Side-chain replacements in a nanobody against ComK

The target is the competence protein ComK: MNHLTTTNLLYIQTEISDKLSTKWQYKQYDISLPISINNTLDYMLELHQKTLPLQKKIAKRLLHINKKIPIYVCDQLILFPLKHRRSPIQYYINAYHITGIQTKNNGTLIMFSNATHLLVDEPYHAILKKWQESLLLCHLITQSYSSY

The starting nanobody, numbered sequentially along its chain, is: EVQLVESGGGLVQPGGSLRLSCAASGFTFSRDDMYWVRQAPGKGLEWVATISKDGDEKYYVDSVKGRFTISRDNAKKSLYLQMNSLRAEDTAVYYCARDGLEIDYSSGILKYKDYRGQGTLVTVSS

Predicted starting complex, target first:
């Protein structure tokens, strides 16, 4: 409980009953802490010597988008935002660990490598777009740092 | 280092009022949600109130709703609790609190840490 890592993190979400708390979902366990989802993201970025304004600026420029901006945190951690339409639940989902998505009911089932899944209240094409944008962002950032 | 210093406690009659203050330093105060907890004699810690980092959202335990008001001044790095219509059951040590993560860059680890001051005693008694 005292020690948290960004390794093997699948997603973070606001808690259902307390939006000033955040659940960290890993492959085999989860942890809930009374730290807001925005502050949680800021701490994760700070660990990797980044800031949210800078990472948003980079992603907006590279992807040519202005809304729901994927955030490159580090290798194996690219977080895209999602907001549940029927509740105040917010997610930041790690695109790196998604192995599949499929339509389910009126939303989308997101599958991760460990058989964990997450049902979200967004249509399939919206999730596919964010997944693709996040992977593209990762590619463009690593290409940009290595090319001259 | 993170420091939280509470003040404003004291002895007050039932029905009276007190205003608690908390001076914060050693972190970016305007970045974090803040809260008050209290510990009555012989009891565990009880959450009292929370305020979001920009002050737009405030939450209270049911027993204090309508009587207590949490507020903050980000320019002065200060958190406040206005306590009105005090009752004997409000007698407690009140703590200003912040939950945060310490960053260990060398190991790549975030360590959860709850931060509280030393507290300020509120006694409600005739």
């Amino acid at each position: 409980m005292n020690h948290l890592t960004t390794t093997n993190l699948l997603y973070i979400q606001t808690e259902i009953s307390d939006k000033l708390s955040t659940k960290w979902q890993y492959k085999q366990y989860d942890i809930s802490l009374p730290i807001s989802i925005n502050n949680t993201l800021d701490y994760m970025l700070e660990l990797h010597q980044k800031t949210l304004p800078l990472q948003k600026k980079i992603a907006k420029r590279l992807l040519h988008i202005n809304k729901k901006i994927p955030i490159y945190v580090c290798d194996q951690l690219i977080l895209f935002p999602l907001k549940h339409r029927r509740s105040p639940i917010q997610y930041y989902i790690n695109a790196y660990h998604i192995t599949g998505i499929q339509t389910k009911n009126n939303g989308t089932l997101i599958m991760f490598s460990n058989a964990t899944h997450l049902l979200v209240d967004e249509p399939y094409h919206a999730i596919l777009k964010k997944w693709q944008e996040s992977l593209l962002l990762c590619h463009l950032i690593t290409q940009s740092y290595s090319s001259y | 280092e993170v420091q939280l210093v509470e003040s404003g406690g004291g002895l007050v009659q039932p029905g009276g009022s007190l205003r608690l203050s908390c001076a914060a330093s050693g972190f970016t105060f305007s970045r974090d949600d803040m809260y008050w907890v209290r510990q009555a004699p012989g009891k565990g810690l009880e959450w009292v109130a929370t305020i979001s980092k920009d002050g737009d959202e405030k939450y209270y335990v049911d027993s204090v709703k309508g009587r207590f008001t949490i507020s903050r001044d980000n320019a002065k790095k200060s958190l406040y609790l206005q306590m009105n219509s005090l009752r004997a059951e409000d007698t407690a040590v009140y703590y200003c609190a912040r939950d945060g993560l310490e960053i260990d860059y060398s190991s790549g680890i975030l360590k959860y840490k709850d931060y509280r001051g030393q507290g300020t005693l509120v006694t409600v008694s005739s």

Every structure and outcome here is a computed prediction, and none has been tested by experiment.

Trial 1. Briefly, what does D99L do to binding?

Prediction: It improves binding. In the nanobody's CDR3, Asp99 rests against target Pro34 alone, whereas leucine covers Leu33, Pro34 and Ile35. A hydrocarbon side chain probably suits this nonpolar stretch better than a carboxylate, which is costly to take out of water. Other contacts shift too: binder Tyr35 now meets Pro34, for example, while binder Tyr112 leaves Pro34 and Ile35. This variant becomes the template, the design on which further replacements are made.

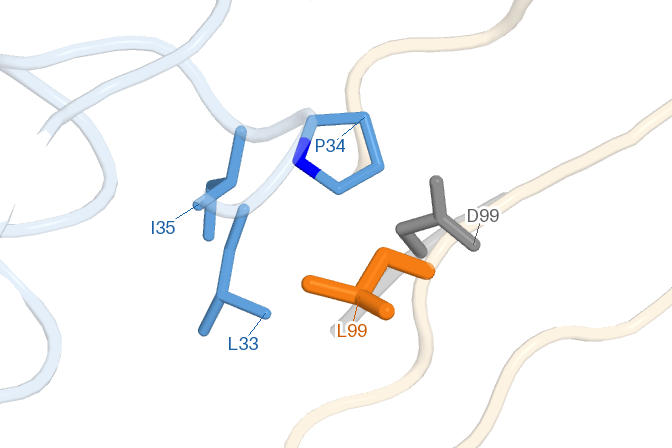
D99L beside target Leu33, Pro34 and Ile35, with the old side chain gray, the new one orange and target residues blue. Here and below, any dashes link polar atoms that lie close in one sampled model; the description keeps to bonds found in a majority of the models.

Trial 2. Would I103N make the binder better?

Prediction: Probably not; it looks far worse. Ile103 in CDR3 lies against Tyr43, Glu46 and Leu47 on a target helix, and with asparagine there the nanobody cannot be placed reliably. The polar amide is probably a poor partner for the aromatic ring and leucine on this surface. The template keeps isoleucine.

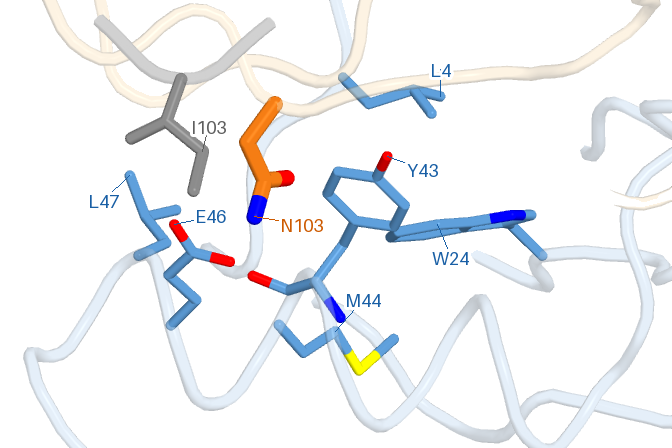
I103N overlaid on the template's pose, near target Tyr43, Glu46 and Leu47.

Trial 3. Is L101V expected to be affinity-enhancing or affinity-reducing?

Prediction: It is expected to be enhancing. Leu101 in CDR3 touches target Ile35 and Tyr43, and the shorter valine keeps only Tyr43. Elsewhere, binder Trp47, Lys53 and Tyr59 gain contacts with target Lys19, Asn39 and Ile16, respectively, while binder Arg31 loses contacts with Tyr43 and Tyr59 leaves Lys19. A smaller side chain may let the surrounding surfaces settle together more comfortably. L101V joins the template.

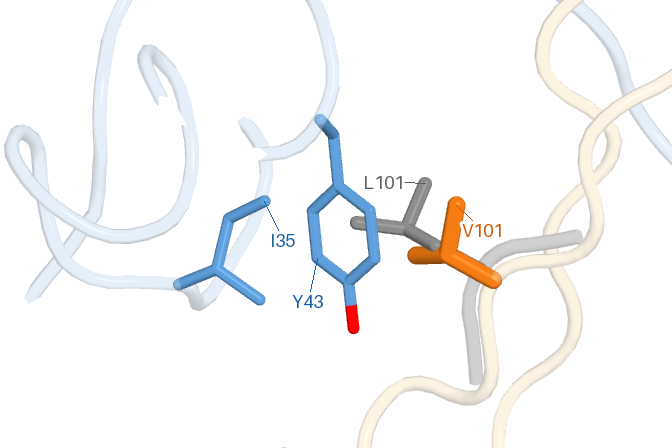
L101V beside target Ile35 and Tyr43.

Trial 4. Is I109T deleterious to binding of the target?

Prediction: No, it is about neutral. Ile109 in CDR3 leans on target His3. Threonine forms a hydrogen bond to that histidine and also touches target Leu4 and Thr5. The new bond may merely repay the cost of stripping water from the polar groups, so added contacts need not mean a better design. The template keeps isoleucine.

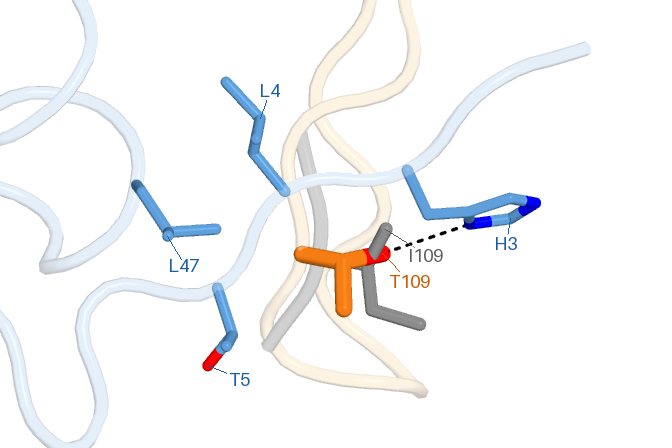
I109T with target His3, Leu4, Thr5 and Leu47.

Trial 5. Does the S52T+I103P variant retain less affinity for the target than the template?

Prediction: No, it holds more. Ser52 in CDR2 has no consistent target contact, and threonine only grazes target Ser36. In CDR3, Pro103 sits against target Glu46 and Leu47 as isoleucine does. Binder Arg31 again lies against target Tyr43, while binder Leu110 loses target Trp24.

Unlike asparagine, proline keeps position 103 nonpolar, and its ring may also steady the loop. Neither replacement is tested alone, however, so the gain belongs to the pair. Both enter the template.

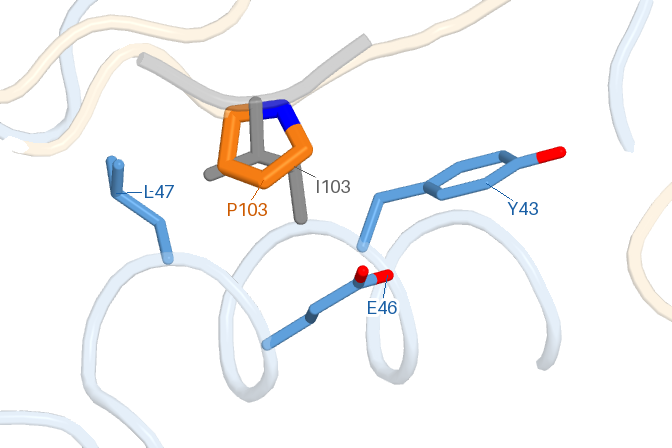
I103P beside target Tyr43, Glu46 and Leu47.

Trial 6. Good or bad for binding: R31P+D33T?

Prediction: Very bad. Both positions lie in CDR1. Arg31 makes backbone hydrogen bonds to target Asn39 and Tyr43, rests on Tyr43 and forms a salt bridge with Glu46. Asp33 hydrogen-bonds to target Ser36 and touches Asn39. The variant has no dependable bound arrangement. Proline removes both a positive charge and a backbone NH, and threonine removes a carboxylate, so either could be responsible. The template is unchanged.

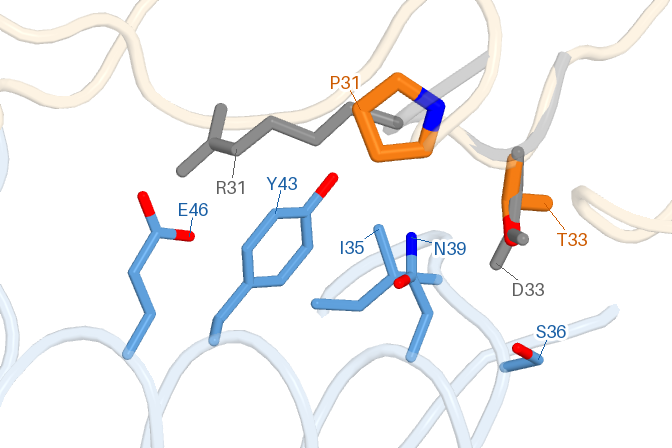
R31P+D33T overlaid on the template's pose, near target Ser36, Asn39, Tyr43 and Glu46.

Trial 7. Briefly, what does D33T alone do to binding?

Prediction: It impairs binding greatly. Binder Asp33 hydrogen-bonds to both the backbone and the side chain of target Ser36, and threonine trades these for a bond to Asn39. Binder Arg31 and Lys53 lose their own hydrogen bonds to Asn39, and Arg31 no longer rests on target Tyr43. The aspartate appears to organize a polar network that threonine cannot maintain. D33T could therefore account for the previous result, leaving the effect of R31P unknown. Asp33 stays.

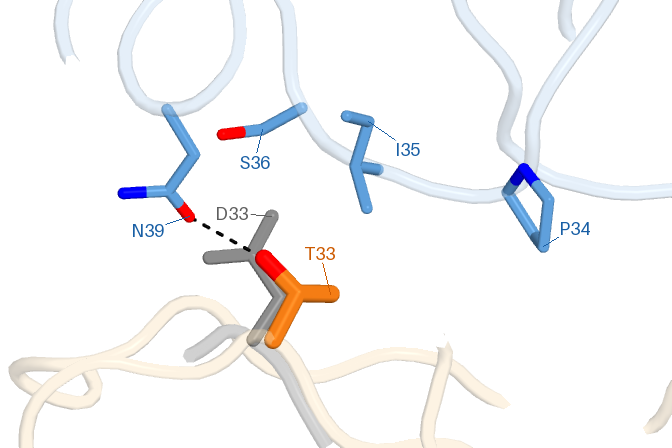
D33T beside target Pro34, Ile35, Ser36 and Asn39.

Trial 8. Would L99V make the binder better?

Prediction: Probably not; it looks essentially unchanged. Valine at this CDR3 position gives up leucine's contact with target Leu33 but still covers Pro34 and Ile35. That suggests nonpolar contact with the latter two is enough. The template keeps leucine.

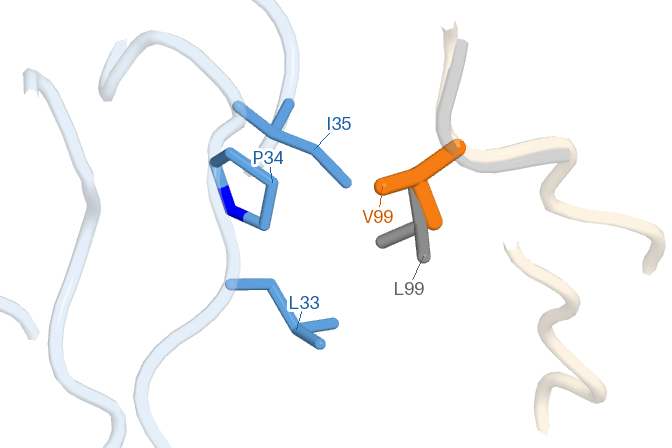
L99V beside target Leu33, Pro34 and Ile35.

Trial 9. Is K113W expected to be affinity-enhancing or affinity-reducing?

Prediction: It is expected to be neither. Lys113 in CDR3 makes no lasting contact with the target, and neither does tryptophan. A large aromatic ring presumably adds little when it has no target surface to lie against. The template keeps lysine.

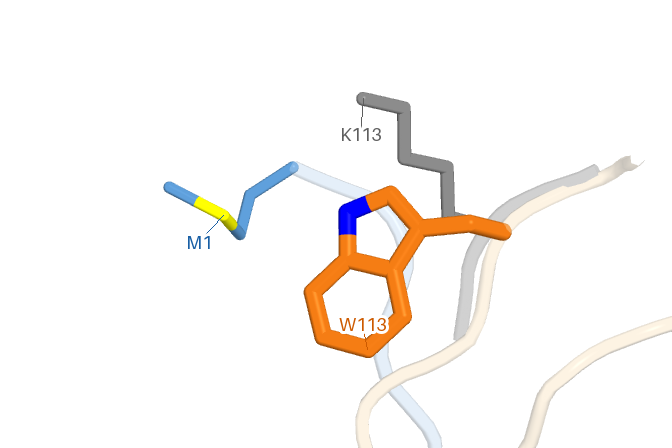
K113W shown with target Met1.

Trial 10. Is D104E deleterious to binding of the target?

Prediction: Yes, strongly deleterious. Asp104 in CDR3 only brushes target Leu47, yet with glutamate the nanobody's placement becomes uncertain. The contacts do not explain this. Since the charge is the same, the shorter side chain may be needed to support the loop's own shape. Asp104 stays.

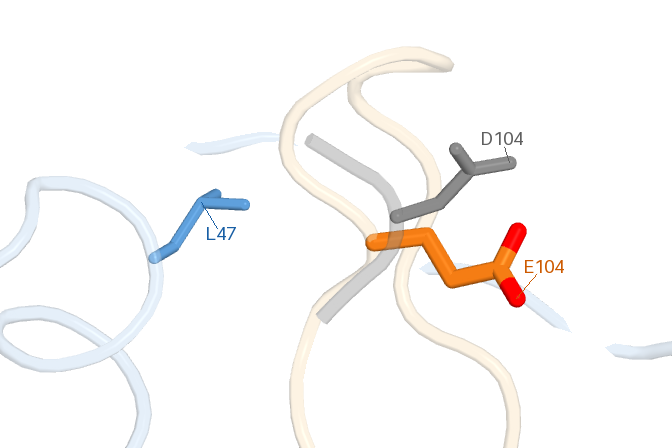
D104E overlaid on the template's pose, near target Leu47.

Trial 11. Does the T50V variant retain less affinity for the target than the template?

Prediction: Yes, it retains less. Thr50 in CDR2 touches target Leu20, and so does the similarly shaped valine. The contact that disappears is elsewhere, between binder Arg31 and target Tyr43, so the local packing offers no clear cause. Threonine's hydroxyl may have a role within the nanobody that a methyl group cannot fill. The template keeps threonine.

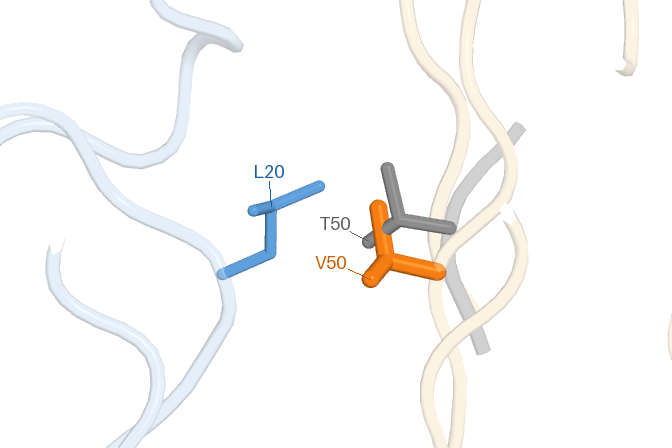
T50V beside target Leu20.

Trial 12. Good or bad for binding: Y112H?

Prediction: Very bad. Tyr112 in CDR3 shares a backbone hydrogen bond with target Asn2 and lies against Asn2, His3, Leu4 and Leu33. With histidine, no convincing complex emerges. Histidine has the same backbone groups, so the likelier problem is its smaller, more polar ring, which may be unable to span the target's N-terminal segment and Leu33. Tyr112 stays.

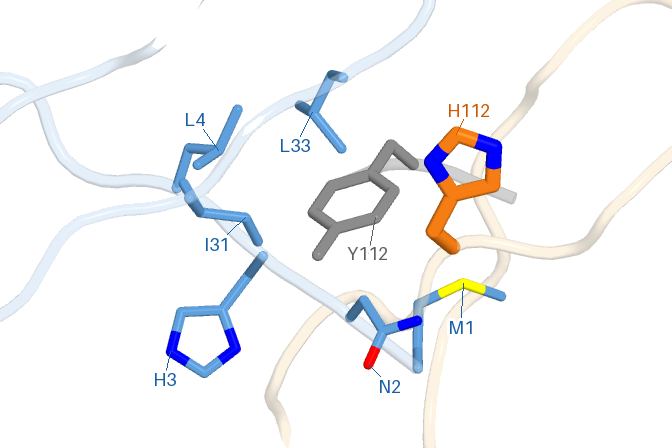
Y112H overlaid on the template's pose, near target Asn2, His3, Leu4 and Leu33.

Trial 13. Briefly, what does L99G do to binding?

Prediction: It impairs binding greatly. Where binder Leu99 covers target Leu33, Pro34 and Ile35, glycine scarcely reaches Ile35. Binder Tyr112 exchanges target His3 and Leu4 for Pro34 and Ile35, as though drawn toward the vacancy, and binder Lys111 picks up His3. Glycine may also loosen CDR3. Taken with aspartate and valine, this suggests that position 99 needs nonpolar bulk, with valine's size sufficient. The template keeps leucine.

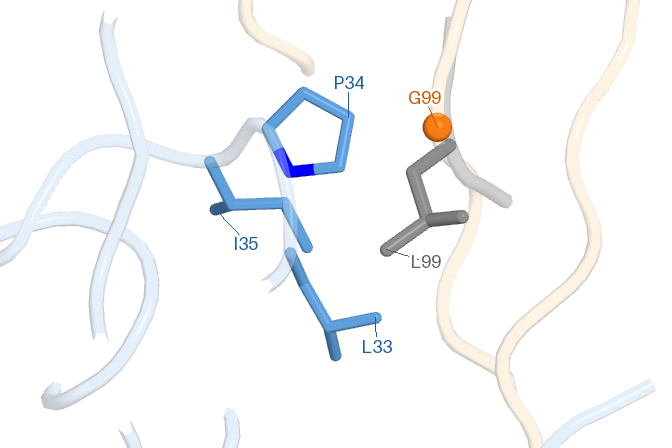
L99G beside target Leu33, Pro34 and Ile35.

Trial 14. Would Y35G make the binder better?

Prediction: Probably not; it looks far worse. Tyr35 in CDR1 rests on target Pro34, and aromatic rings often pair well with proline. Glycine loses that contact, and binder Arg31, Lys53 and Tyr59 lose packing against target Tyr43, Asn39 and Ile16, respectively. Binder Tyr112 gains Pro34 without making up the difference. The spread of these losses suggests that Tyr35 helps seat the whole nanobody. It remains in the template.

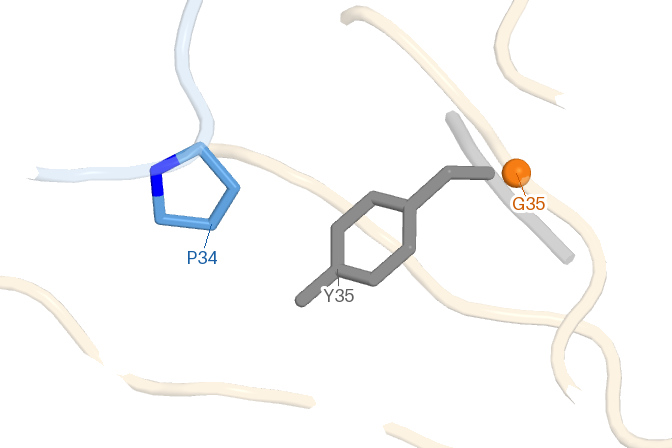
Y35G beside target Pro34.

Trial 15. Is L110K expected to be affinity-enhancing or affinity-reducing?

Prediction: It is expected to be sharply reducing. Leu110 in CDR3 pairs its backbone with that of target Leu4 and nestles against target Tyr43 and Leu47. The lysine variant finds no well-defined position on the target, probably because a charged group is hard to accommodate among these hydrophobic side chains. Leu110 stays.

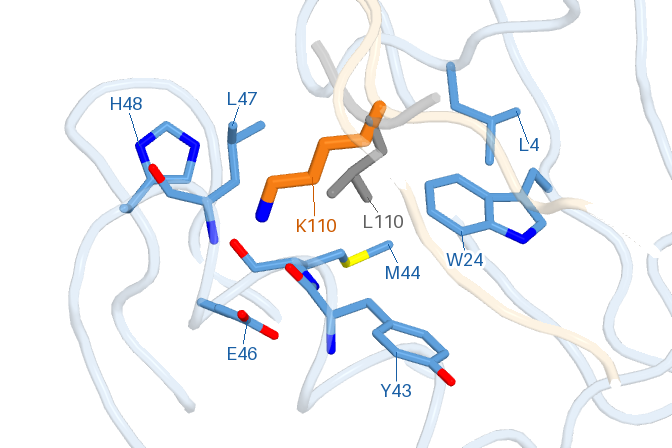
L110K overlaid on the template's pose, near target Leu4, Trp24, Tyr43 and Leu47.

Trial 16. Is I109F+Y112A deleterious to binding of the target?

Prediction: Yes, strongly deleterious. In the template's CDR3, Ile109 touches target His3, while Tyr112 spans target Asn2, His3, Leu4 and Leu33. The variant's placement is too uncertain to assign new contacts. Given the Y112H result, loss of the tyrosine ring is a plausible cause, but the bulkier phenylalanine may also contribute, and this trial cannot separate them. Neither replacement is kept.

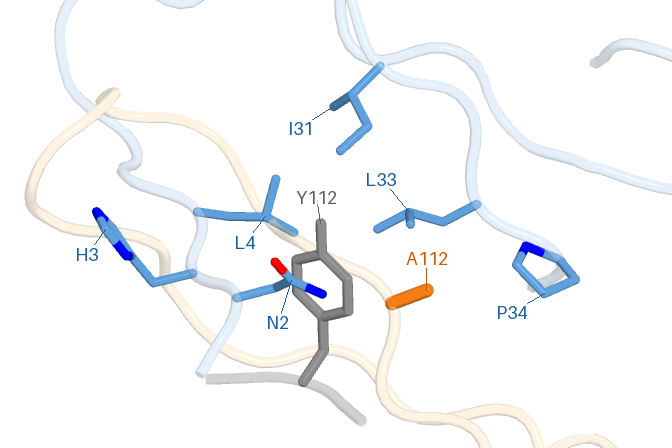
Y112A overlaid on the template's pose, near target Asn2, His3, Leu4 and Leu33.

The best design overall carries S52T+D99L+L101V+I103P. It is predicted to be a far better binder than the starting nanobody, and its interface is modelled with confidence.

Its sequence is: EVQLVESGGGLVQPGGSLRLSCAASGFTFSRDDMYWVRQAPGKGLEWVATITKDGDEKYYVDSVKGRFTISRDNAKKSLYLQMNSLRAEDTAVYYCARLGVEPDYSSGILKYKDYRGQGTLVTVSS

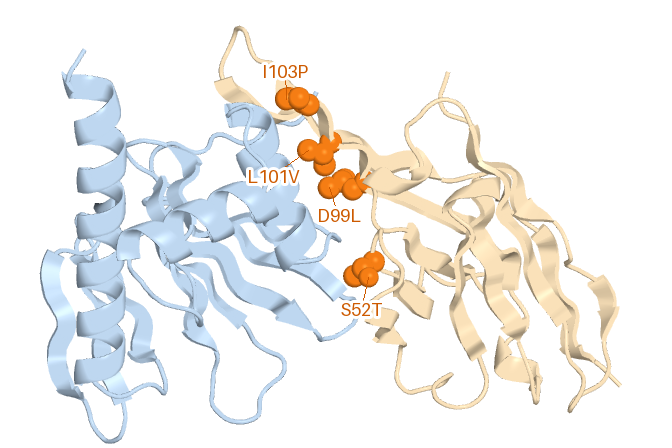
The whole final complex, with the target pale blue, the binder pale orange and the side chains that differ from the start as orange spheres.

Against ComK, the predictions favor a binder that covers the target's nonpolar surfaces with well-fitted side chains, mostly from CDR3. The target's Leu33 to Ile35 stretch is best met by leucine or valine at binder position 99, helped by tyrosine at binder position 35. The helix face around target Tyr43 and Leu47 favors valine over leucine at binder position 101, leucine at 110 and a nonpolar residue at 103, where proline does best in company with Thr52. Binder Leu110 and Tyr112 also hold the target's N-terminal segment through backbone hydrogen bonds, with the tyrosine reaching across to target Leu33.

On the polar side, the predictions favor keeping binder Asp33 against target Ser36. Binder Arg31 and Lys53 form modelled salt bridges with target Glu46 and Asp42, though neither is tested alone. The changes to avoid are polar or charged residues at binder positions 99, 103 and 110, glycine at 35 or 99, a smaller side chain at 112, and the conservative-looking D104E and T50V. Neither an added hydrogen bond at 109 nor a large ring at 113 brings a predicted gain.